The target was the protein with UniProt accession Q8LAR0, possibly a single domain of it.

Target sequence: FNDGLLPNGDFELGPRHSDMKGTQVINITAIPNWELSGFVEYIPSGHKQGDMILVVPKGAFAVRLGNEASIKQKISVKKGSYYSITFSAARTCAQDERLNVSVAPHHAVMPIQTVYSSSGWDLYSWAFKAQSDYADIVIHNPGVEEDPACGPLIDGVAMRALFPPRPTNKNILKNGGFEEGPWVLPNISSGVLIPPNSIDDHSPLPGWMVESLKAVKYIDSDHFSVPQGRRAVELVAGKESAVAQVVRTIPGKTYVLSFSVGDASNACAGSMIVEAFAGKDTIKVPYESKGKGGFKRSSLRFVAVSSRTRVMFYSTFYAMRNDDFSSLCGPVIDDVKLLSARRP

Starting binder sequence: SKVTIRIEITVPDPETAEKIAEELKEFIEWLAELLGLEVEIEVEVRGDTVIVTIKIKGDPEEVEYLVKMLEMWLEELAKKLGGRVEVEVERE

Computed backbone of the complex, before any changes:
Amino acid sequence: FNDGLLPNGDFELGPRHSDMKGTQVINITAIPNWELSGFVEYIPSGHKQGDMILVVPKGAFAVRLGNEASIKQKISVKKGSYYSITFSAARTCAQDERLNVSVAPHHAVMPIQTVYSSSGWDLYSWAFKAQSDYADIVIHNPGVEEDPACGPLIDGVAMRALFPPRPTNKNILKNGGFEEGPWVLPNISSGVLIPPNSIDDHSPLPGWMVESLKAVKYIDSDHFSVPQGRRAVELVAGKESAVAQVVRTIPGKTYVLSFSVGDASNACAGSMIVEAFAGKDTIKVPYESKGKGGFKRSSLRFVAVSSRTRVMFYSTFYAMRNDDFSSLCGPVIDDVKLLSARRP
Amino acid sequence: SKVTIRIEITVPDPETAEKIAEELKEFIEWLAELLGLEVEIEVEVRGDTVIVTIKIKGDPEEVEYLVKMLEMWLEELAKKLGGRVEVEVERE
């Protein structure tokens, strides 16, 4: 498998006319490379359903998953390797919509919300460890509504191989620059949502756990302001936005945790506070954002009390972007380092 | 509203051209049916080039939607096939 869109992952190869009734796909193999189940529609961008106009984020077509509908594709993978899946999704009904993404036996249920982007479309990500030489990737709408067509639109399904973070000479914190993460679809400037998880070995952001009730956002320097390199994390979930990593430390030894706090140049203005933790030690880092980029460095010196130290970044900032008044936004963290230091 | 669209698609080889010609015609017929438009489609394959002439009649808004959708989709298709597309639209 080569990183990027799955075969026909953007759905630009559609069903034959004979396999369609209106927009409904009635043959489970009609969309090339995909196996379908349940009520599935093939939607041209700008299609009208009643008073709604369904606009797709990439290309001309998307798939709508109605009641209990699914799409599935079998992909060759390397057993034991880690992969991330990225896809665009938008809800089409007024109700809470969700998608279950799975590669058996692992799965995650992802709420589809409109609070992360004013377009109603967001990029979602999930990760799995390959259990065999093939992965059956399934995206499923578990919802049941009175209108059987009601359900999320899906587009731009991509996959990326994830590699274990490489150790650096002195930095014991893995992936501190966030340079390893999910596939970022070209020409889509919304960032990639990384969902919360309570299981620490299947993160689309290697080395890091998302410990918020809502997702955080993985951002790229082509579309956002980032403090260093090409990638960073925006803590968008408000008071419940957190990422964490457990590192190996030597009890009694002194360490310095250093990091950048900034804004993504996405009109997220306000008085931000990021709280950084190393075990029981903490520092609150205020950042006055004008929403136009920029960052500052901060650090926390501590003495390790355990052979394992939990490093965490937590945001209490809750705001909407000033340019659309509907998208959640928050502070950016980047360039995280944990280095040993001499005693005073 | 009446619109004539002429599409020229150049692909790497003649077998691909023949396959695309058939699939393109079916696809345009599906879109026209979905939008309630009358279409006449002529498809000609000349070696590695597919020439499609579409005469469209119907509601002006739906005709413009079909034109826009075709331009967008054919551009993506050409990129995937390593080919080139030219679209000419004549409105009456």
């Amino acid at each position: 498998f080569n990183d990027g869109l799955l075969p026909n992952g953007d759905f630009e190869l559609g069903p034959r006319h004979s396999d369609m009734k209106g927009t409904q796909v009635i043959n489970i193999t009609a969309i090339p490379n995909w196996e379908l189940s349940g009520f599935v529609e093939y939607i041209p961008s700008g299609h009208k359903q009643g008073d709604m106009i369904l606009v797709v984020p990439k290309g001309a077509f998307a798939v709508r998953l109605g009641n209990e509908a699914s799409i599935k594709q079998k992909i060759s993978v390397k057993k034991g390797s880690y992969y991330s899946i990225t896809f665009s999704a938008a809800r089409t009904c007024a109700q809470d919509e969700r998608l279950n993404v799975s590669v058996a036996p692992h799965h995650a249920v992802m709420p589809i919300q409109t609070v992360y982007s004013s377009s109603g479309w967001d990029l979602y990500s999930w990760a799995f460890k390959a259990q065999s030489d093939y992965a059956d990737i399934v995206i499923h709408n578990p919802g049941v509504e009175e209108d059987p067509a009601c359900g999320p639109l899906i587009d731009g399904v991509a996959m990326r191989a994830l590699f274990p973070p490489r150790p650096t000479n002195k930095n014991i914190l893995k992936n501190g620059g966030f340079e390893e993460g999910p596939w970022v679809l070209p020409n889509i400037s919304s960032g990639v949502l990384i969902p919360p998880n309570s299981i620490d070995d299947h993160s689309p952001l290697p080395g890091w756990m998302v410990e918020s009730l809502k997702a955080v956002k993985y951002i790229d320097s082509d579309h956002f302001s980032v403090p260093q390199g090409r990638r960073a994390v925006e803590l968008v979930a408000g008071k419940e936005s957190a990422v964490a990593q457990v590192v190996r430390t030597i009890p009694g030894k002194t360490y310095v945790l250093s990091f950048s706090v900034g804004d993504a140049s996405n009109a997220c203005a306000g008085s931000m506070i990021v709280e950084a933790f190393a075990g029981k030690d903490t520092i609150k880092v205020p950042y006055e954002s004008k929403g136009k980029g920029g960052f500052k460095r901060s650090s926390l010196r501590f003495v390790a009390v355990s052979s394992r130290t939990r490093v965490m970044f937590y945001s209490t900032f809750y705001a909407m972007r000033n340019d659309d008044f509907s998208s959640l936004c928050g502070p950016v963290i980047d360039d995280v380092k944990l280095l040993s230091a001499r005693r005073p | 509203s009446k619109v004539t669209i002429r599409i020229e698609i150049t692909v790497p080889d003649p077998e691909t051209a023949e396959k695309i010609a058939e699939e393109l015609k079916e696809f345009i017929e599906w879109l026209a049916e979905l939008l309630g438009l009358e279409v006449e489609i002529e498809v000609e394959v000349r070696g590695d080039t597919v020439i499609v002439t579409i005469k469209i009649k119907g509601d002006p808004e739906e005709v413009e939607y079909l034109v826009k959708m075709l331009e967008m989709w054919l551009e993506e298709l050409a990129k995937k096939l390593g080919g080139r597309v030219e679209v000419e639209v004549e409105r009456e």

Nothing here was measured: every structure and every effect on binding is a computed prediction.

## Variant 1

With p.Phe27Met + p.Leu34Thr, both in helix 1, the binder was expected to be about as strong as the start, which remained the working design. Binder residue 27 traded the target's Phe61 for Met20. Leu34 had rested against target Gly22, Thr23, Pro44 and His47, whereas the shorter threonine reached only the last two. The edits may each have been neutral, or may have cancelled out.

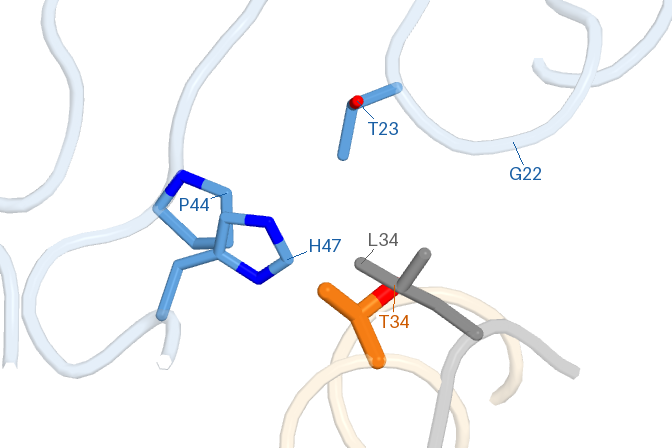
The p.Leu34Thr edit, with the old side chain gray, the new one orange, and target Gly22, Thr23, Pro44 and His47 blue. Each close-up shows one of several predicted models, with close polar atoms joined by dashes; the description keeps to bonds found in a majority of the models.

## Variant 2

The pair p.Glu33Gln + p.Met69Leu was expected to give a stronger binder and entered the working design. Gln33 kept the glutamate's hydrogen bond to target His17. In helix 2, Leu69 retained target Pro44, Ala60 and Phe61 but let go of Ser45. Branched, less flexible leucine may have suited this nonpolar patch, although neither edit was tested alone.

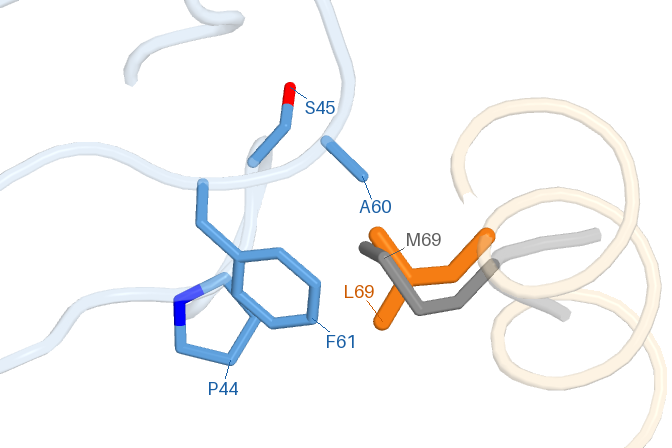
The p.Met69Leu edit beside target Pro44, Ser45, Ala60 and Phe61.

## Variant 3

After p.Trp30Gln, a far weaker binder was expected, and the edit was dropped. From helix 1, the tryptophan had touched target His17, Met20, Tyr42, Pro44 and Phe61 while hydrogen bonding to the Gly22 backbone. With glutamine, the binder could not be placed reliably on the target. Glutamine can donate a hydrogen bond but lacks the broad indole ring, which probably anchored the interface.

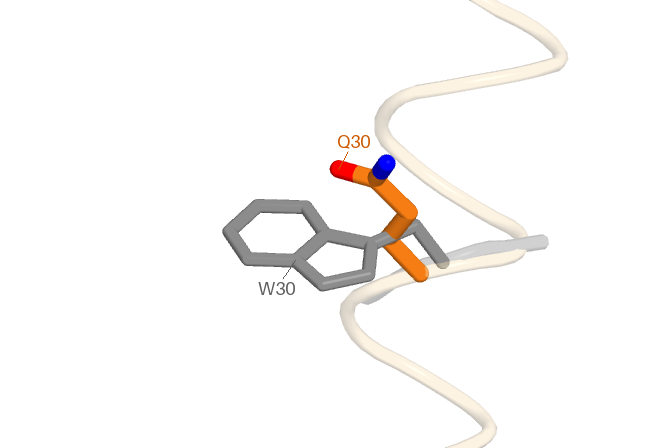
The p.Trp30Gln edit, with the old binder laid onto the new pose and no target residue near enough to draw.

## Variant 4

On its own, p.Phe27Met was expected to make a far stronger binder, and it was carried forward. Methionine preserved the contacts with target Tyr42 and Phe61 and added Gly14, while binder Trp30 gained target Thr23. A flexible chain may have fitted beside these aromatics better than a rigid ring. In variant 1, Thr34 might have masked this benefit, but binder positions 33 and 69 also differed there.

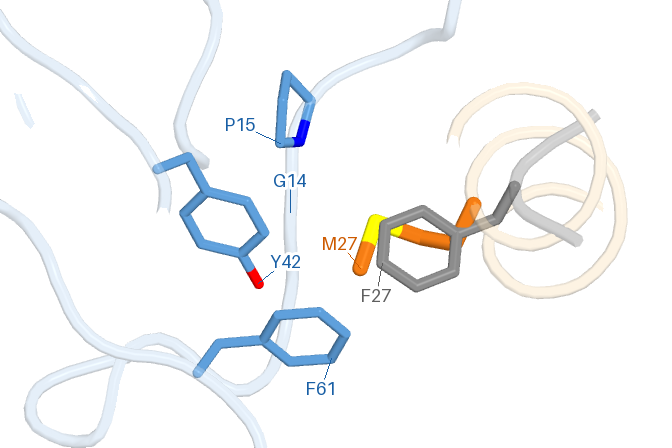
The p.Phe27Met edit among target Gly14, Pro15, Tyr42 and Phe61.

## Variant 5

The variant p.Lys19Tyr + p.Met27Phe + p.Gln33Glu was expected to be a weaker binder than the working design and was set aside. Position 19, in helix 1, had no lasting target contact before or after, and binder residues 27 and 33 kept their partners. Trp30 lost target Thr23, but the contacts otherwise explained little. Given variant 4, removing Met27 was a plausible cause.

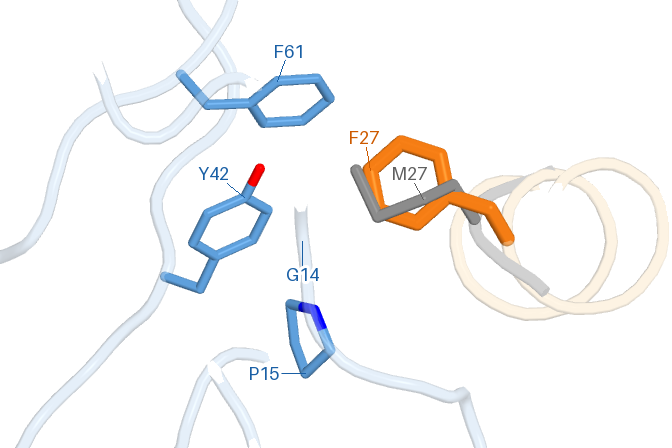
The p.Met27Phe edit with target Gly14, Pro15, Tyr42 and Phe61.

## Variant 6

A far weaker binder was expected from p.Lys19Glu + p.Met27Phe + p.Gln33Glu, so the working design stood. Phe27 missed target Gly14, and binder Glu26 lost its packing against target Arg16 and its hydrogen bond to the His17 backbone. Only binder residue 19 differed from variant 5, and it still made no persistent contact. Its negative charge may have acted indirectly.

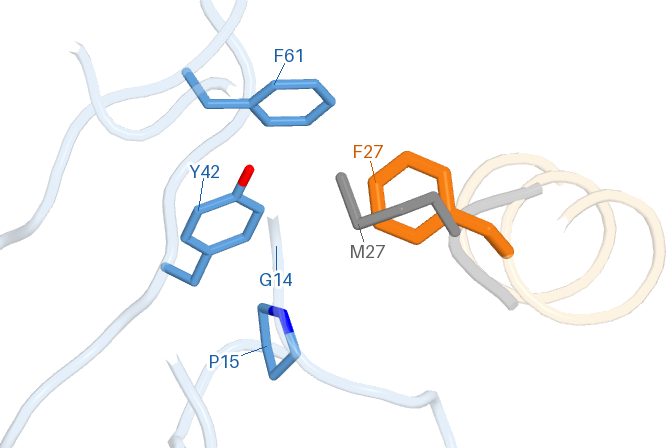
Target Gly14, Pro15, Tyr42 and Phe61 around p.Met27Phe.

## Variant 7

Combining p.Met27Phe + p.Gln33Glu + p.Leu77Phe was expected to yield a far weaker binder, and nothing was kept. In helix 2, Leu77 had only grazed target Glu12 and Leu13, and the larger phenylalanine settled against Leu13. However, Phe27 lost target Gly14, and Glu33 kept only its hydrogen bond to target His17. The added nonpolar contact apparently could not offset the accompanying changes.

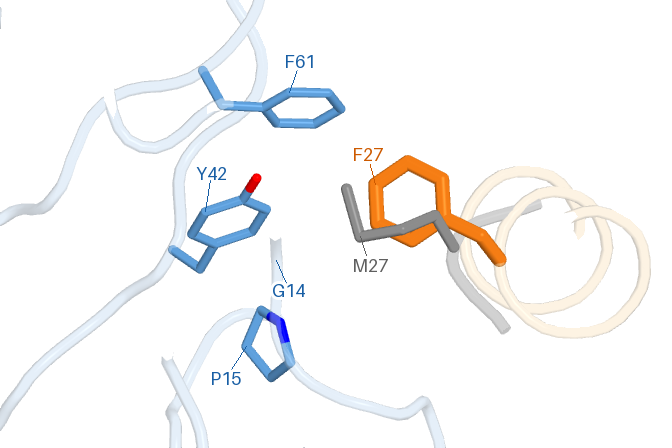
The p.Met27Phe edit near target Gly14, Pro15, Tyr42 and Phe61.

## Variant 8

With p.Met27Phe + p.Leu31Phe + p.Gln33Glu, expected binding was essentially unchanged, and the working design stayed. Phe27 touched only target Phe61, while residue 31 in helix 1 kept target Pro44 but lost Phe61. Because variants 5 to 7 shared the other two edits and fared worse, Phe31 may have compensated. The reduced contacts did not show how.

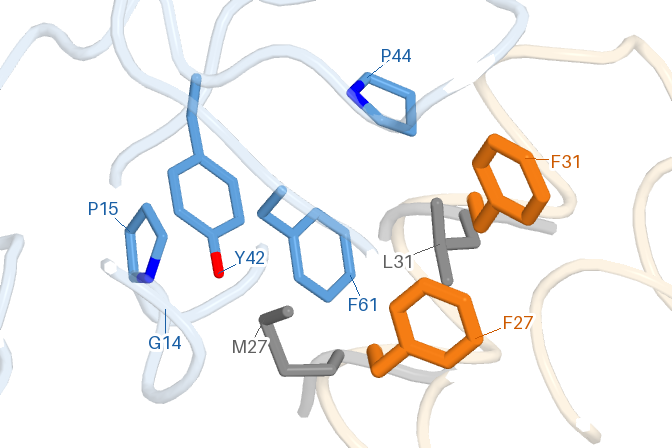
The edits p.Met27Phe + p.Leu31Phe with target Gly14, Pro15, Tyr42, Pro44 and Phe61.

## Variant 9

The variant p.Gln33Glu + p.Met72Leu was expected to be a slightly stronger binder and became the working design. Glu33 engaged target His17 just as glutamine had. In helix 2, Met72 had lain against target Gly59, and leucine covered Ala60 as well. A compact nonpolar side chain may have sat more snugly on these small residues, though the modest gain belonged to the pair of edits.

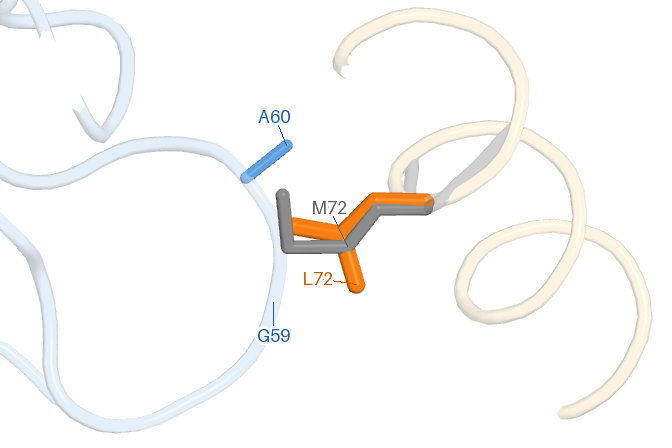
The p.Met72Leu edit beside target Gly59 and Ala60.

## Variant 10

Together, p.Met27Phe + p.Glu62Phe + p.Leu72Met were expected to produce a far weaker binder and were discarded. Position 62, in helix 2, held no stable target contact with either side chain, and Met72 kept leucine's partners. Phe27 lost target Gly14, while binder Glu23 and Glu26 lost their hydrogen bonds to the target backbone, suggesting a looser fit along helix 1.

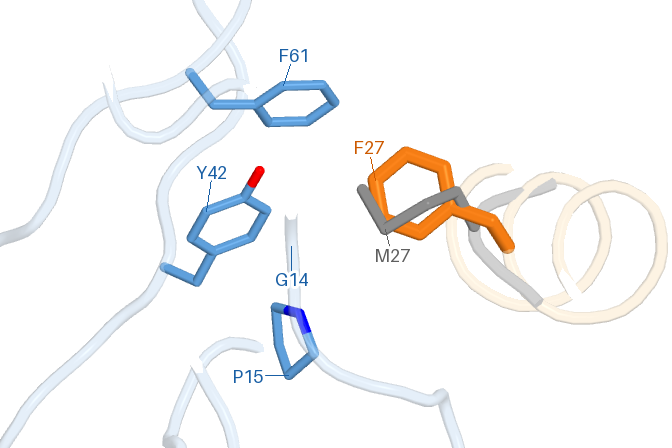
A view of p.Met27Phe and target Gly14, Pro15, Tyr42 and Phe61.

## Variant 11

For p.Met27Phe + p.Tyr65Trp + p.Leu72Met, the expectation was a far weaker binder, and none was retained. Tyr65, in helix 2, had hydrogen bonded to the backbone of target Ser45 and His47. Tryptophan bonded to Ser45 and Gly46 instead and added packing against Pro44, while binder Met72 only brushed the target. The bulkier ring may have shifted the helix, but its effect could not be separated from the two reversions.

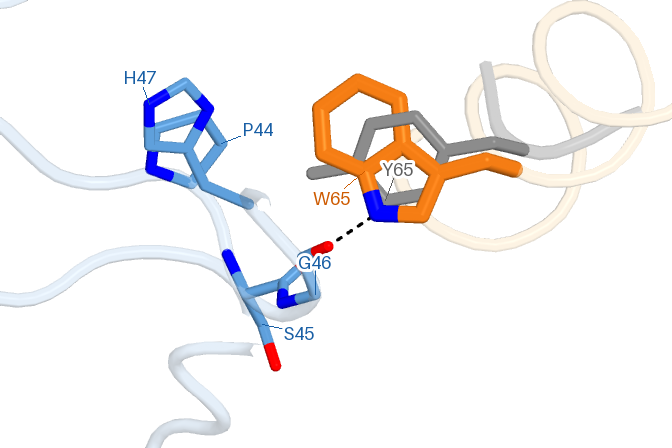
The p.Tyr65Trp edit with target Pro44, Ser45, Gly46 and His47.

## Variant 12

A weaker binder was expected with p.Met27Phe + p.Glu29Asp + p.Leu72Met, leaving the working design intact. Residue 29, in helix 1, scarcely reached target His17 at either length. Phe27 lost target Gly14, and binder Glu76 came close to target Asp10. That lost contact and the repulsion between acids seemed likelier causes than the shortened side chain.

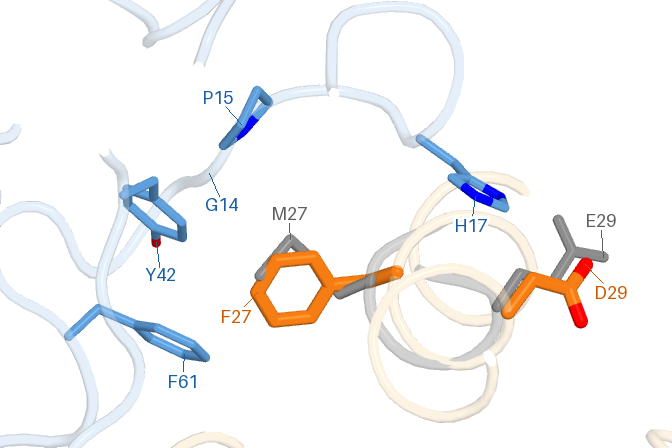
The edits p.Met27Phe + p.Glu29Asp near target Gly14, His17, Tyr42 and Phe61.

## Variant 13

The set p.Glu23Gln + p.Met27Phe + p.Leu72Met was expected to give a weaker binder and was not adopted. Glu23, in helix 1, had hydrogen bonded to the backbone of target Gly14, whereas glutamine found no regular partner. Met72 also lost target Gly59. The same bond had vanished in variants 10 to 12 with Glu23 present, so glutamine was not necessarily responsible.

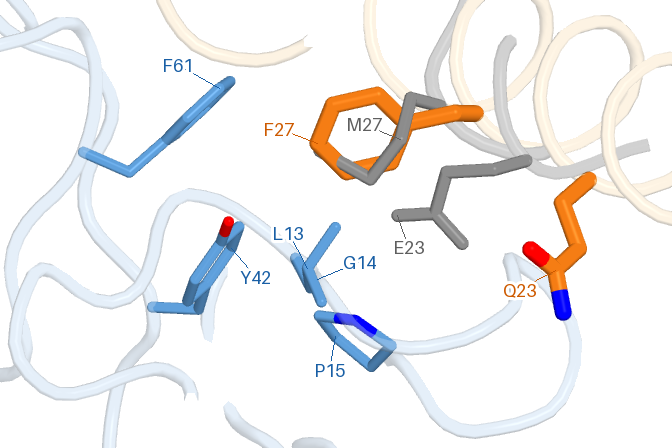
The edits p.Glu23Gln + p.Met27Phe near target Leu13, Gly14, Tyr42 and Phe61.

## Variant 14

Carrying p.Glu26Gln + p.Met27Phe + p.Leu72Met, this variant was expected to be a far weaker binder and was rejected. Glu26, in helix 1, had formed a salt bridge with target Arg16 and a hydrogen bond to the His17 backbone. Neutral glutamine still leaned on Arg16 but made neither bond. Losing the charge plausibly added to the cost of the reversions.

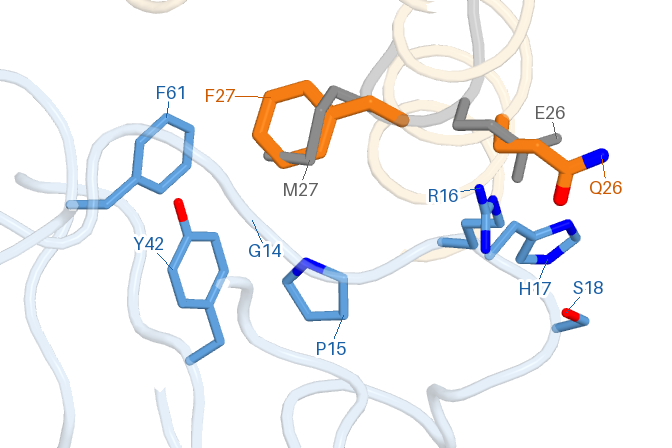
The edits p.Glu26Gln + p.Met27Phe near target Gly14, Arg16, His17, Tyr42 and Phe61.

## The resulting design

Variant 9 was the best overall and was expected to be a far stronger binder than the start. It carried p.Phe27Met + p.Met69Leu + p.Met72Leu, with position 33 back at glutamate, and its interface was predicted with confidence.

Final sequence: SKVTIRIEITVPDPETAEKIAEELKEMIEWLAELLGLEVEIEVEVRGDTVIVTIKIKGDPEEVEYLVKLLELWLEELAKKLGGRVEVEVERE

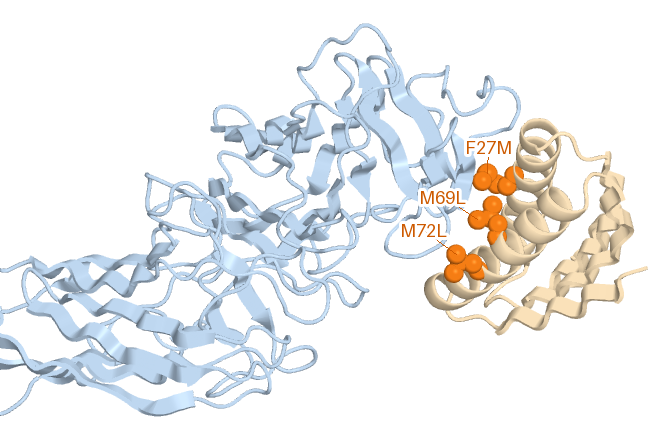
The final complex, with the target pale blue, the binder pale orange and the side chains that differ from the start as orange spheres.

## What the predictions favored

In helix 1, the predictions favored a large aromatic at position 30, where tryptophan spanned target His17, Met20, Tyr42 and Pro44, and a flexible methionine at 27 against target Gly14, Tyr42 and Phe61. Binder Leu31 and Leu34 completed that nonpolar face. In helix 2, they favored leucines at 69 and 72 over target Pro44, Gly59 and Ala60, although each arrived with an edit at 33, where either glutamate or glutamine could bond to target His17.

Around this core, the best model paired binder Glu22 and Glu26 with target Arg16, Glu76 with target Lys58, and Lys80 with target Asp10, while binder Glu23 and Tyr65 hydrogen bonded to the target backbone. The clearest things to avoid were glutamine at binder position 30 and, in most backgrounds, phenylalanine at 27. Neutralizing Glu26 or enlarging Tyr65 also looked unfavorable, though both were tried only alongside other edits.